The surface covered here is a patch of helices and loops with a strongly basic character: several arginines and lysines surround an exposed tryptophan, with a proline, serines and a tyrosine nearby. It belongs to the target, a uracil-DNA glycosylase-like domain-containing protein. The binder is a small helical protein of 72 residues, which meets this patch with its third and fourth helices and the short loop at its C-terminal end.

Target sequence: MLGQPKPYAAPGCGRAEAPVWERIAACRLCAPRFAVTATRHAPKPVVWFRPGARLLIASQAPGARAHESGTPFLDPSGDRLREWMGVSHEEFYDRDRIAIVPMGFCFPGYDASGSDIPPPAICARTWRDEAMAALPGIETTLVIGGTAQAWHLGKGGVTERVRAWRDHAPGLFVLPHPSWRNTSWLKKNPWFGEEVLPALRARVREVLNG

Starting binder sequence: SITEFTDAQKRRYLALIRRAKREGYEAILRLMRRLLRKYGEGIQNALFRLALKAYPRYEAEKIMREAIAGVD

Backbone model:
Amino acid sequence: MLGQPKPYAAPGCGRAEAPVWERIAACRLCAPRFAVTATRHAPKPVVWFRPGARLLIASQAPGARAHESGTPFLDPSGDRLREWMGVSHEEFYDRDRIAIVPMGFCFPGYDASGSDIPPPAICARTWRDEAMAALPGIETTLVIGGTAQAWHLGKGGVTERVRAWRDHAPGLFVLPHPSWRNTSWLKKNPWFGEEVLPALRARVREVLNG
Amino acid sequence: SITEFTDAQKRRYLALIRRAKREGYEAILRLMRRLLRKYGEGIQNALFRLALKAYPRYEAEKIMREAIAGVD
Repeated sequence: MLGQPKPYAAPGCGRAEAPVWERIAACRLCAPRFAVTATRHAPKPVVWFRPGARLLIASQAPGARAHESGTPFLDPSGDRLREWMGVSHEEFYDRDRIAIVPMGFCFPGYDASGSDIPPPAICARTWRDEAMAALPGIETTLVIGGTAQAWHLGKGGVTERVRAWRDHAPGLFVLPHPSWRNTSWLKKNPWFGEEVLPALRARVREVLNG
Repeated sequence: SITEFTDAQKRRYLALIRRAKREGYEAILRLMRRLLRKYGEGIQNALFRLALKAYPRYEAEKIMREAIAGVD
């Protein structure tokens, strides 16, 4: 399913096929799925990448705040992530340098525990290969959360993979999700802050400066 | 350590959460930290679900973030 048909032109309209990031932004495939969640929200894809980026943040899905604002990681998880990466707000949001590509582009709603529902598989099946093809210059990928980890590396334990960071660096870093839910994990695994984060920060700076 | 409360525990702790809400922000932090210490980190999502019954989501999230940060 990798080939593209010629762009559809509506009667009386001469539109050409839009870039992939514009087509993702218009996606409403999950409308029936979201309508039956607790929030009953409509799809609002959060798309934050341009072709020139050399650093990829491979994340899960936008949370409710990102859904409301249209800006990924404009929330406390994003504050923690920017601290881990050693980047300013301006650097983080520069689409010409950093691409943010989640497994699902839309906020998926909440489950019974009050946690975000995992990204629907249809989103990555529909868009992910084409999104990756639009980013040929990626030198380093930060893989954040279990769904993104599974896509990039197959099934496996997050802690074991983060611990083995030397096996994947400098081209890839597996990180726990920066959610408050992982604060206890961070306390139990001080080697993350002591060993992984300095290496991550050095690599991120190298990529952004190069 | 447990990951979920019984129905009796849910009723008891929701009542305590509502009392702590009336007493102020420091009271809810003390309560949540006490329960996290008593039951361990595995209970954090059960506590969050109870907080959602008493607080708007963004406040419940803030409470959990600060409570967990303050536990040894």

All structures and outcomes here are computed, not measured: each effect comes from comparing the interface scores that a structure prediction model gives to the designs.

In the starting model, the target's W180 sits at the center, touched by the binder's F48, M64, R65 and I68. Binder E41 and Q44 reach toward target S184, K188 and R181. Binder R49 and R57 lie near target S113, G114 and Y110, while binder Y58 and E61 face target R65. The end of the binder, at I68, A69 and V71, offers backbone hydrogen bonds to target K187. Each round changes the current lead, which at first is the starting design.

Indicate whether E41Y raises, lowers, or preserves binding to the target. E41, on the binder's helix 3, hydrogen-bonds to target S184, packs against S184 and K188, and forms a salt bridge with K188.

Prediction: Raises it. The gain over the starting design is plain, and E41Y becomes the current lead. Y41 packs on target S184 and hydrogen-bonds to K187, while the neighboring binder residue Q44 now also packs on W180. The salt bridge is gone, so the likely reason is that a large aromatic side chain offers this spot more contact surface than a carboxylate does.

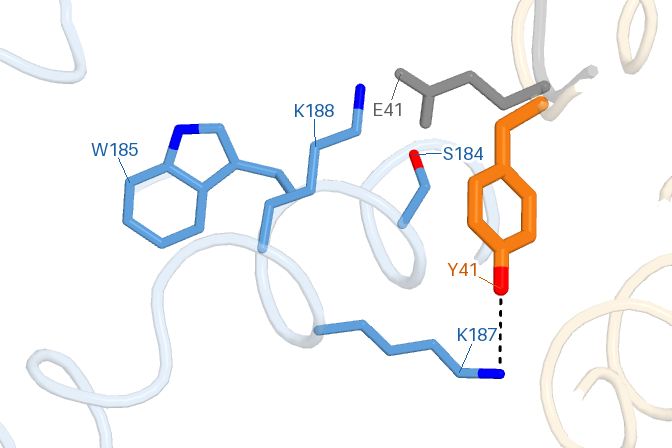
Close-up of E41Y, with the old side chain in gray, the new one in orange, and target residues S184, W185, K187 and K188 in blue. In every panel, a dashed line is a polar contact in that particular model; the text goes by what most predictions agree on, which may be fewer bonds.

I'd welcome your opinion on whether E4D pushes the affinity of the binder up or down. E4 lies in a loop near the start of the binder and has no steady contact with the target.

Prediction: Neither direction, it seems. The substitution scores about the same as the current lead, which stays as it was. D4 has no steady target contact either. Both side chains are acidic and differ only slightly in length, so little change is expected at a site away from the interface.

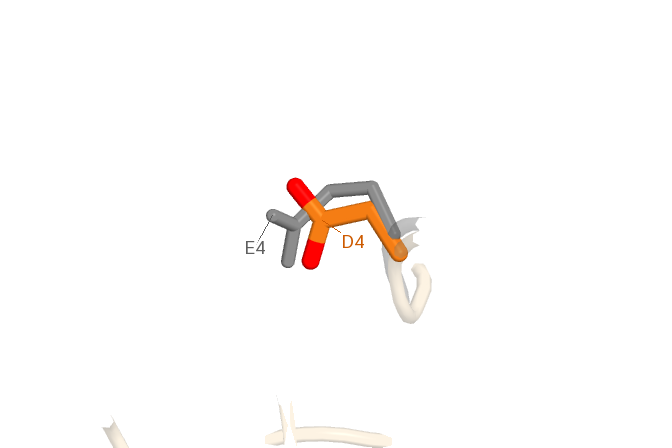
Close-up of E4D, where no target residue is close enough to be drawn.

Would N45E help or hurt the interaction with the target? N45, on helix 3, hydrogen-bonds to target R181.

Prediction: Neither, really. The result is about level with the current lead, which is kept. E45 packs on R181 and forms a salt bridge with it, but Q44 no longer packs on W180. Swapping a polar partner for a charged one seems to bring no net advantage, perhaps because the new contact is offset by the lost one.

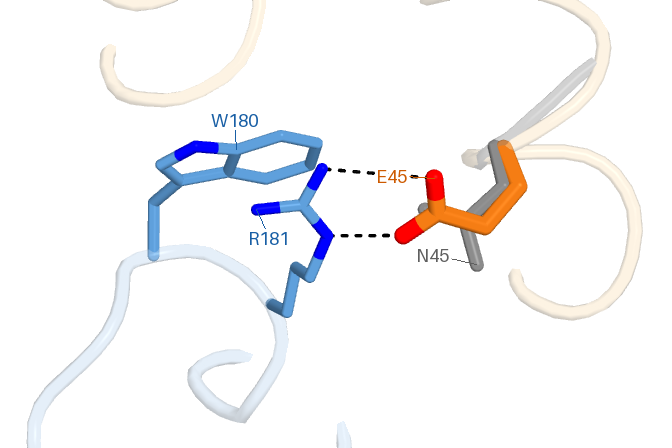
Close-up of N45E with target residues W180 and R181.

Is R49Q expected to be affinity-enhancing or affinity-reducing? R49, further along helix 3, packs on target S113.

Prediction: Expected to be neither. The variant is about equal to the current lead, which does not change. Q49 still packs on S113. The arginine's positive charge therefore appears to matter little here, as might be expected beside a small, neutral serine.

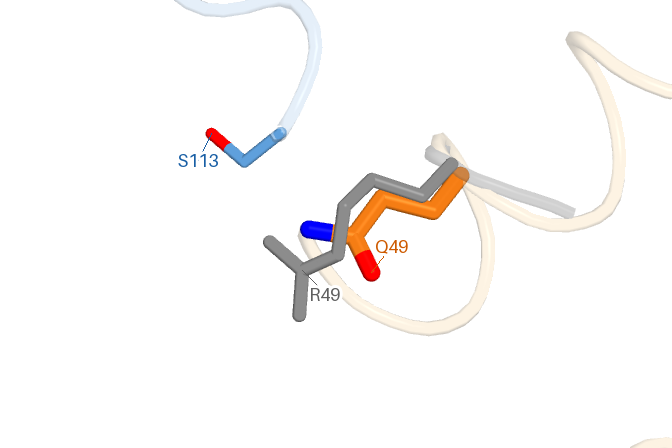
Close-up of R49Q with target residue S113.

With N45D, is binding to the target tightened or loosened? In the current lead this position still holds N45, with its hydrogen bond to target R181.

Prediction: Seemingly neither. D45 comes out about the same, and the current lead stands. The hydrogen bond gives way to a salt bridge with R181. As with the longer acid, E45, pairing opposite charges looks acceptable here but not better than the neutral asparagine.

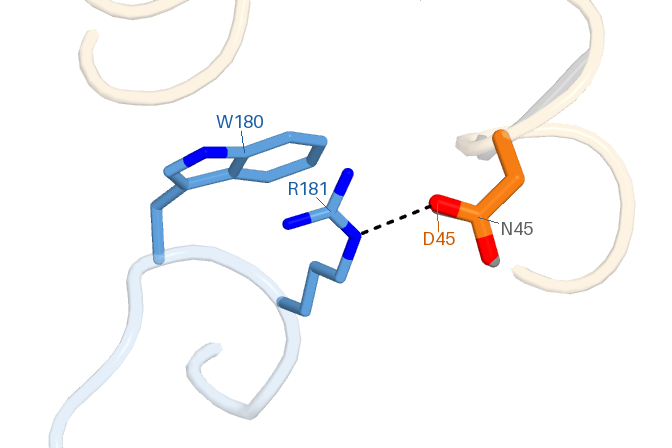
Close-up of N45D with target residues W180 and R181.

How would Q44A change the binder's engagement with the target? Q44, on helix 3, packs on target W180, and its side chain hydrogen-bonds to the backbone of R181.

Prediction: It weakens engagement, and by a wide margin, so the current lead keeps Q44. A44 makes only marginal contact with W180, and the hydrogen bond to R181 is lost. Alanine is probably too short and too nonpolar to replace either interaction.

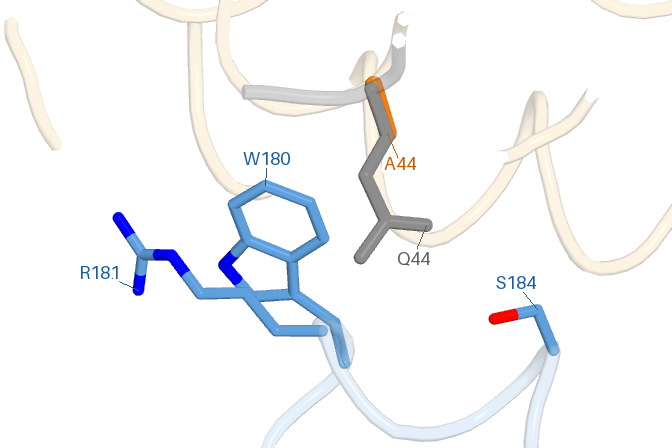
Close-up of Q44A with target residues W180, R181 and S184.

Indicate whether A69H raises, lowers, or preserves binding to the target. A69, near the end of helix 4, has only slight contact with target K187 in the current lead.

Prediction: Lowers it. The loss is plain, and the current lead is retained. H69 does form a hydrogen bond to K187 through its backbone, so the contacts do not explain the result. One possibility is that the much larger side chain is poorly accommodated.

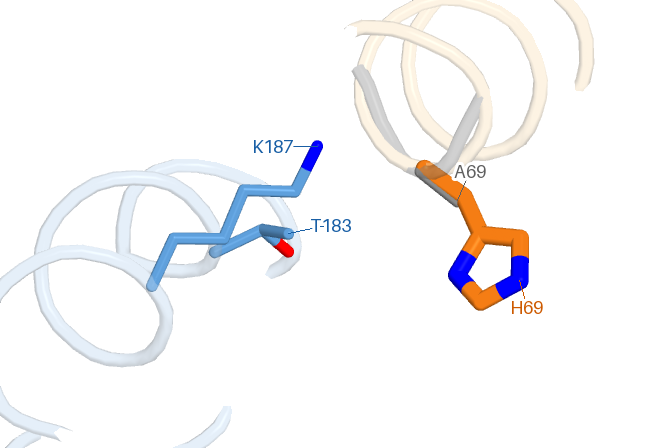
Close-up of A69H with target residues T183 and K187.

I'd welcome your opinion on whether F48M pushes the affinity of the binder up or down. F48, on helix 3, packs on target W180.

Prediction: Down. The variant is plainly worse than the current lead, which keeps F48. M48 still packs on W180, so contact as such survives. What disappears is the aromatic ring, and a flexible, non-aromatic chain may be a poorer partner for the tryptophan.

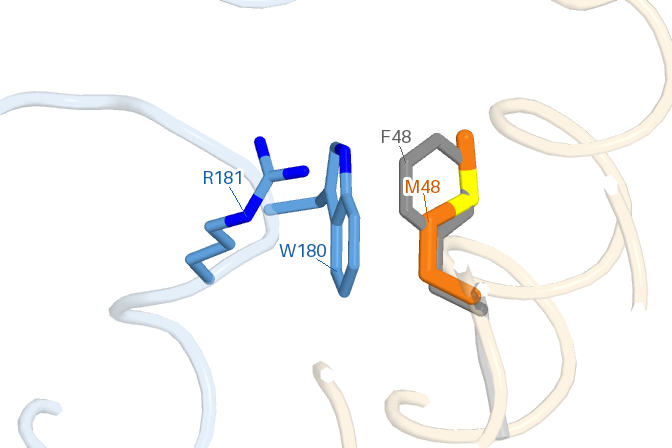
Close-up of F48M with target residues W180 and R181.

Would Y41F help or hurt the interaction with the target? Y41, brought in by the first round, packs on target S184 and hydrogen-bonds to K187.

Prediction: Neither, really. F41 is about on a par with the current lead, which remains unchanged. It packs on both S184 and K187 without the hydrogen bond, and the backbone hydrogen bond from binder I68 to K187 also drops out. The aromatic ring, which both side chains share, probably matters more here than the hydroxyl.

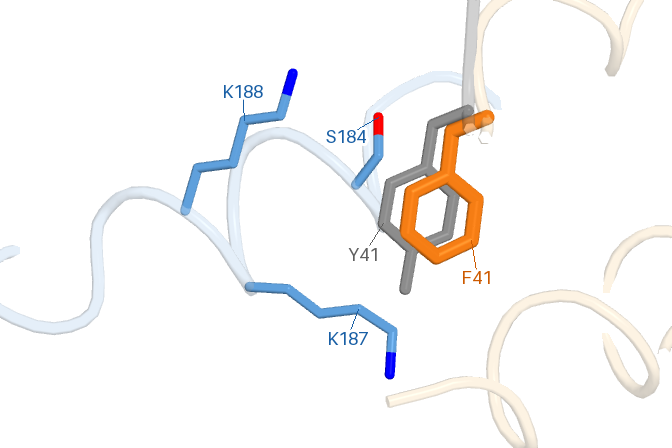
Close-up of Y41F with target residues S184, K187 and K188.

Is I68T expected to be affinity-enhancing or affinity-reducing? I68, on helix 4, packs on target W180 and T183, and its backbone hydrogen-bonds to K187.

Prediction: Expected to be neither. The two versions are about equal, and the current lead keeps I68. T68 makes the same set of contacts, including the one through the backbone. Threonine is more polar but of moderate size, which seems to be enough at this position.

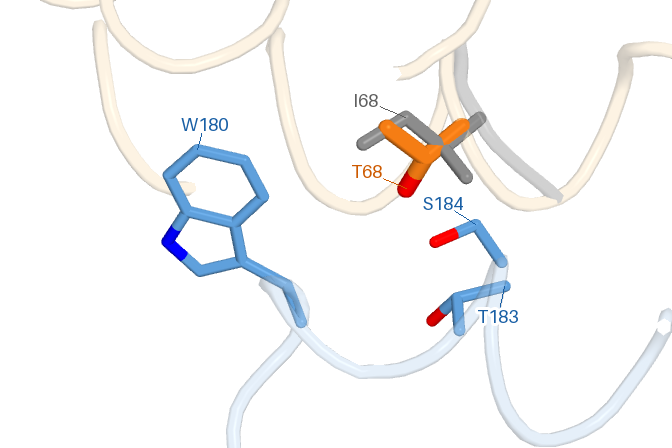
Close-up of I68T with target residues W180, T183 and S184.

With E61K, is binding to the target tightened or loosened? E61, on helix 4, forms a salt bridge with target R65.

Prediction: Loosened, by the look of it, and severely. The current lead stays in place. The model does not settle on a reliable placement for this variant, so no new contacts can be read. A likely cause is charge: lysine would put a positive group where an acid had faced the target's arginine.

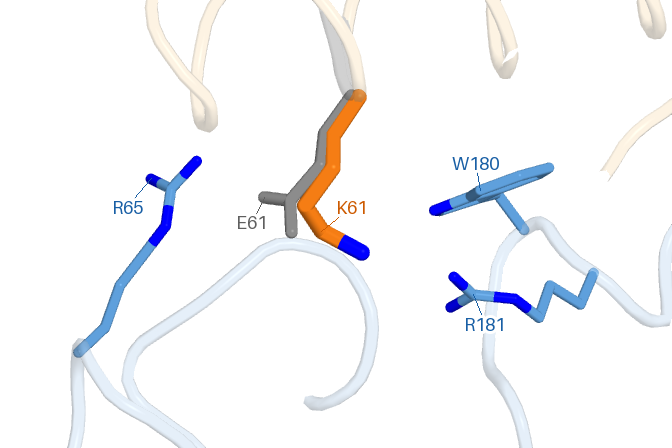
Close-up of E61K, laid onto the earlier design's pose, with target residues R65, W180 and R181.

How would F48V change the binder's engagement with the target? F48 is the helix 3 phenylalanine that packs on target W180.

Prediction: It weakens engagement greatly, and the current lead holds on to F48. V48 still packs on W180, but binder Q44 no longer does, and the hydrogen bond between binder R57 and target Y110 is lost. Valine is both smaller than phenylalanine and non-aromatic, so it probably covers the tryptophan less well.

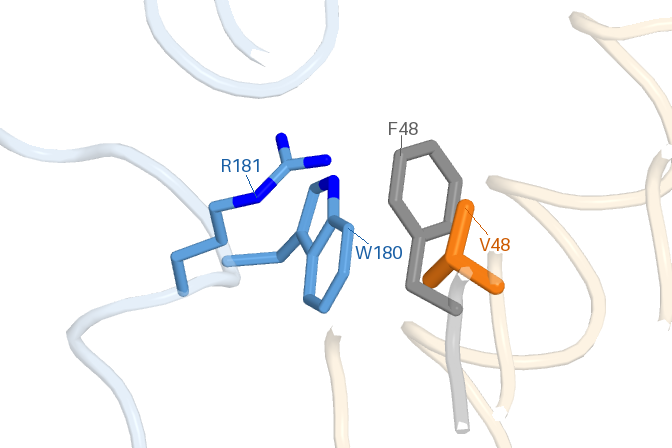
Close-up of F48V with target residues W180 and R181.

Indicate whether V71Y raises, lowers, or preserves binding to the target. V71 sits in the loop at the binder's C-terminal end, where its backbone hydrogen-bonds to target K187.

Prediction: Lowers it. The drop is plain, and the current lead is not replaced. Y71 keeps the backbone hydrogen bond, and the adjacent binder residue D72 even gains a salt bridge with K187. These contacts give no reason for the loss, which is best left unexplained.

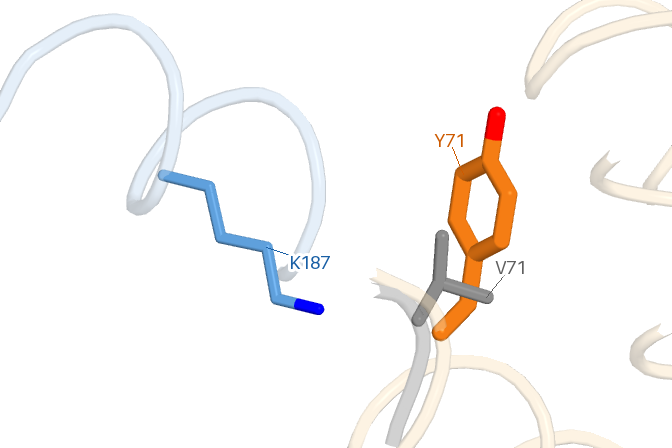
Close-up of V71Y with target residue K187.

I'd welcome your opinion on whether N45P pushes the affinity of the binder up or down. The residue replaced is again N45, hydrogen-bonded to target R181 from helix 3.

Prediction: Down. The variant is plainly worse, and N45 stays in the current lead. P45 has no steady contact with the target, and Q44 loses its packing on W180. Proline's side chain cannot hydrogen-bond, and proline tends to disturb a helix, so either effect could contribute.

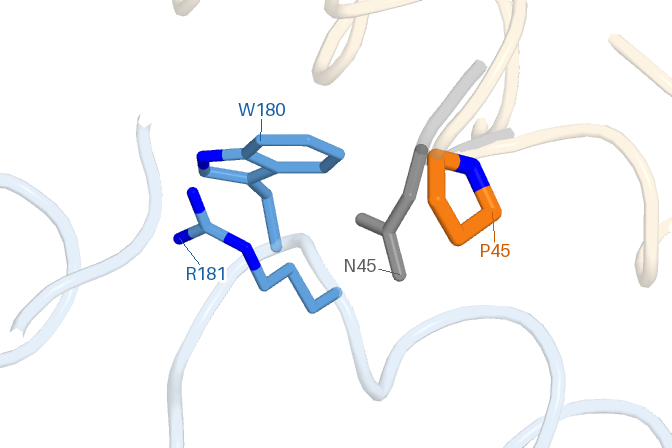
Close-up of N45P with target residues W180 and R181.

Would V71Q help or hurt the interaction with the target? V71 is the loop residue whose backbone hydrogen-bonds to target K187.

Prediction: Hurt. The variant falls plainly short of the current lead, which carries on with V71. Q71 makes only faint contact with K187, and the backbone hydrogen bond is gone. Its loss may contribute, although Y71 also scored worse with that bond intact, so it cannot be the whole story at this position.

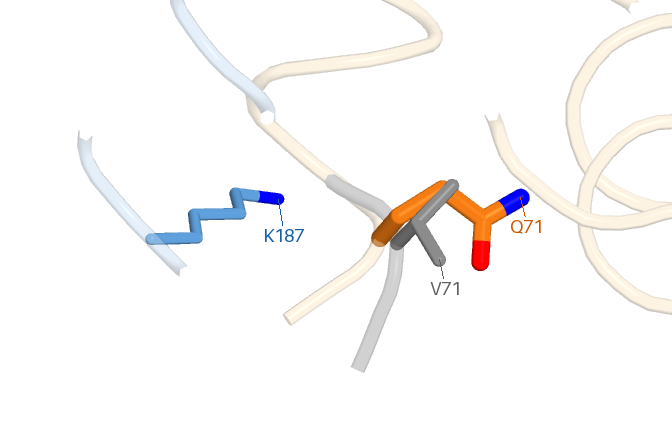
Close-up of V71Q with target residue K187.

Is E61R expected to be affinity-enhancing or affinity-reducing? E61 is the helix 4 acid in a salt bridge with target R65.

Prediction: Expected to be reducing, and strongly so. The current lead is kept. Once more the model finds no dependable placement, so the contacts cannot be compared. Arginine, like lysine, reverses the charge opposite target R65, and repulsion is the probable reason.

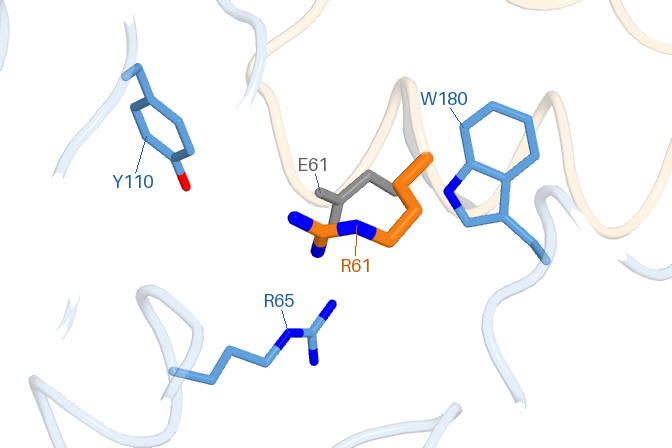
Close-up of E61R, laid onto the earlier design's pose, with target residues R65, Y110 and W180.

With R65M, is binding to the target tightened or loosened? The binder's own R65, on helix 4, packs on target P76 and W180 but also lies close to the target's R65, which carries the same charge.

Prediction: Tightened, by the look of it. The improvement is plain, and R65M joins E41Y in the current lead. M65 packs on target P76, R80 and W180. Binder Y58 also gains packing on D75 and P76 and a hydrogen bond to D79. Removing a positive charge from a basic surface, while keeping a long nonpolar chain, is the likely benefit.

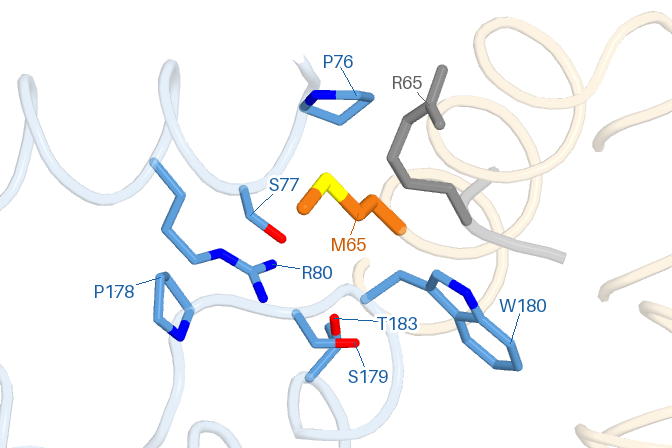
Close-up of R65M with target residues P76, S77, R80, P178, S179, W180 and T183.

The overall best design is therefore the starting binder with E41Y + R65M, predicted to be far better than the start, with a confidently modelled interface.

Final binder sequence: SITEFTDAQKRRYLALIRRAKREGYEAILRLMRRLLRKYGYGIQNALFRLALKAYPRYEAEKIMMEAIAGVD

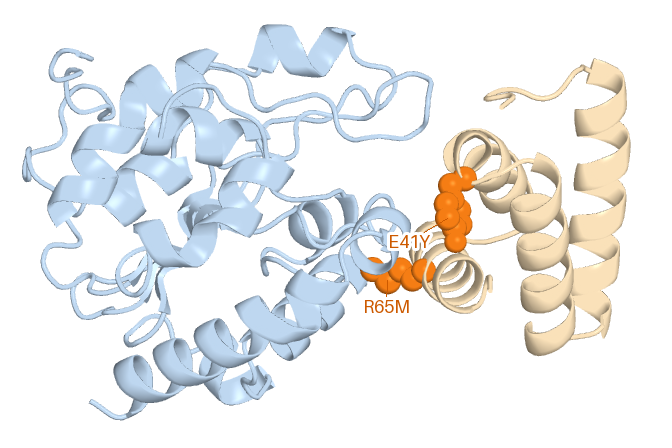
The whole final complex, with the target in pale blue, the binder in pale orange, and the side chains that differ from the start as orange spheres.

What does this target want from a binder? The predictions favor building around target W180. Position 48 is best served by phenylalanine, since methionine and valine both cost affinity in the model. Position 65 favors methionine over arginine, which suits a site next to a proline, a tryptophan and basic residues. Position 44 needs a side chain that can both reach W180 and hydrogen-bond to the backbone of R181; glutamine does so, and alanine fails badly.

Around the target's basic residues, the details depend on position. Position 61 should remain acidic, because lysine and arginine are both predicted to be very damaging there. Position 41 nevertheless prefers an aromatic ring to an acid, with tyrosine and phenylalanine about equal. Position 45 accepts asparagine, aspartate or glutamate facing R181, but not proline.

Some sites are more forgiving: position 49 takes arginine or glutamine, and position 68 takes isoleucine or threonine. At the C-terminal end, the predictions favor keeping A69 and V71, although the contacts do not fully explain why. Above all, avoid placing new positive charge opposite target R65, trimming the side chains that cover W180, or assuming that a retained contact means retained affinity.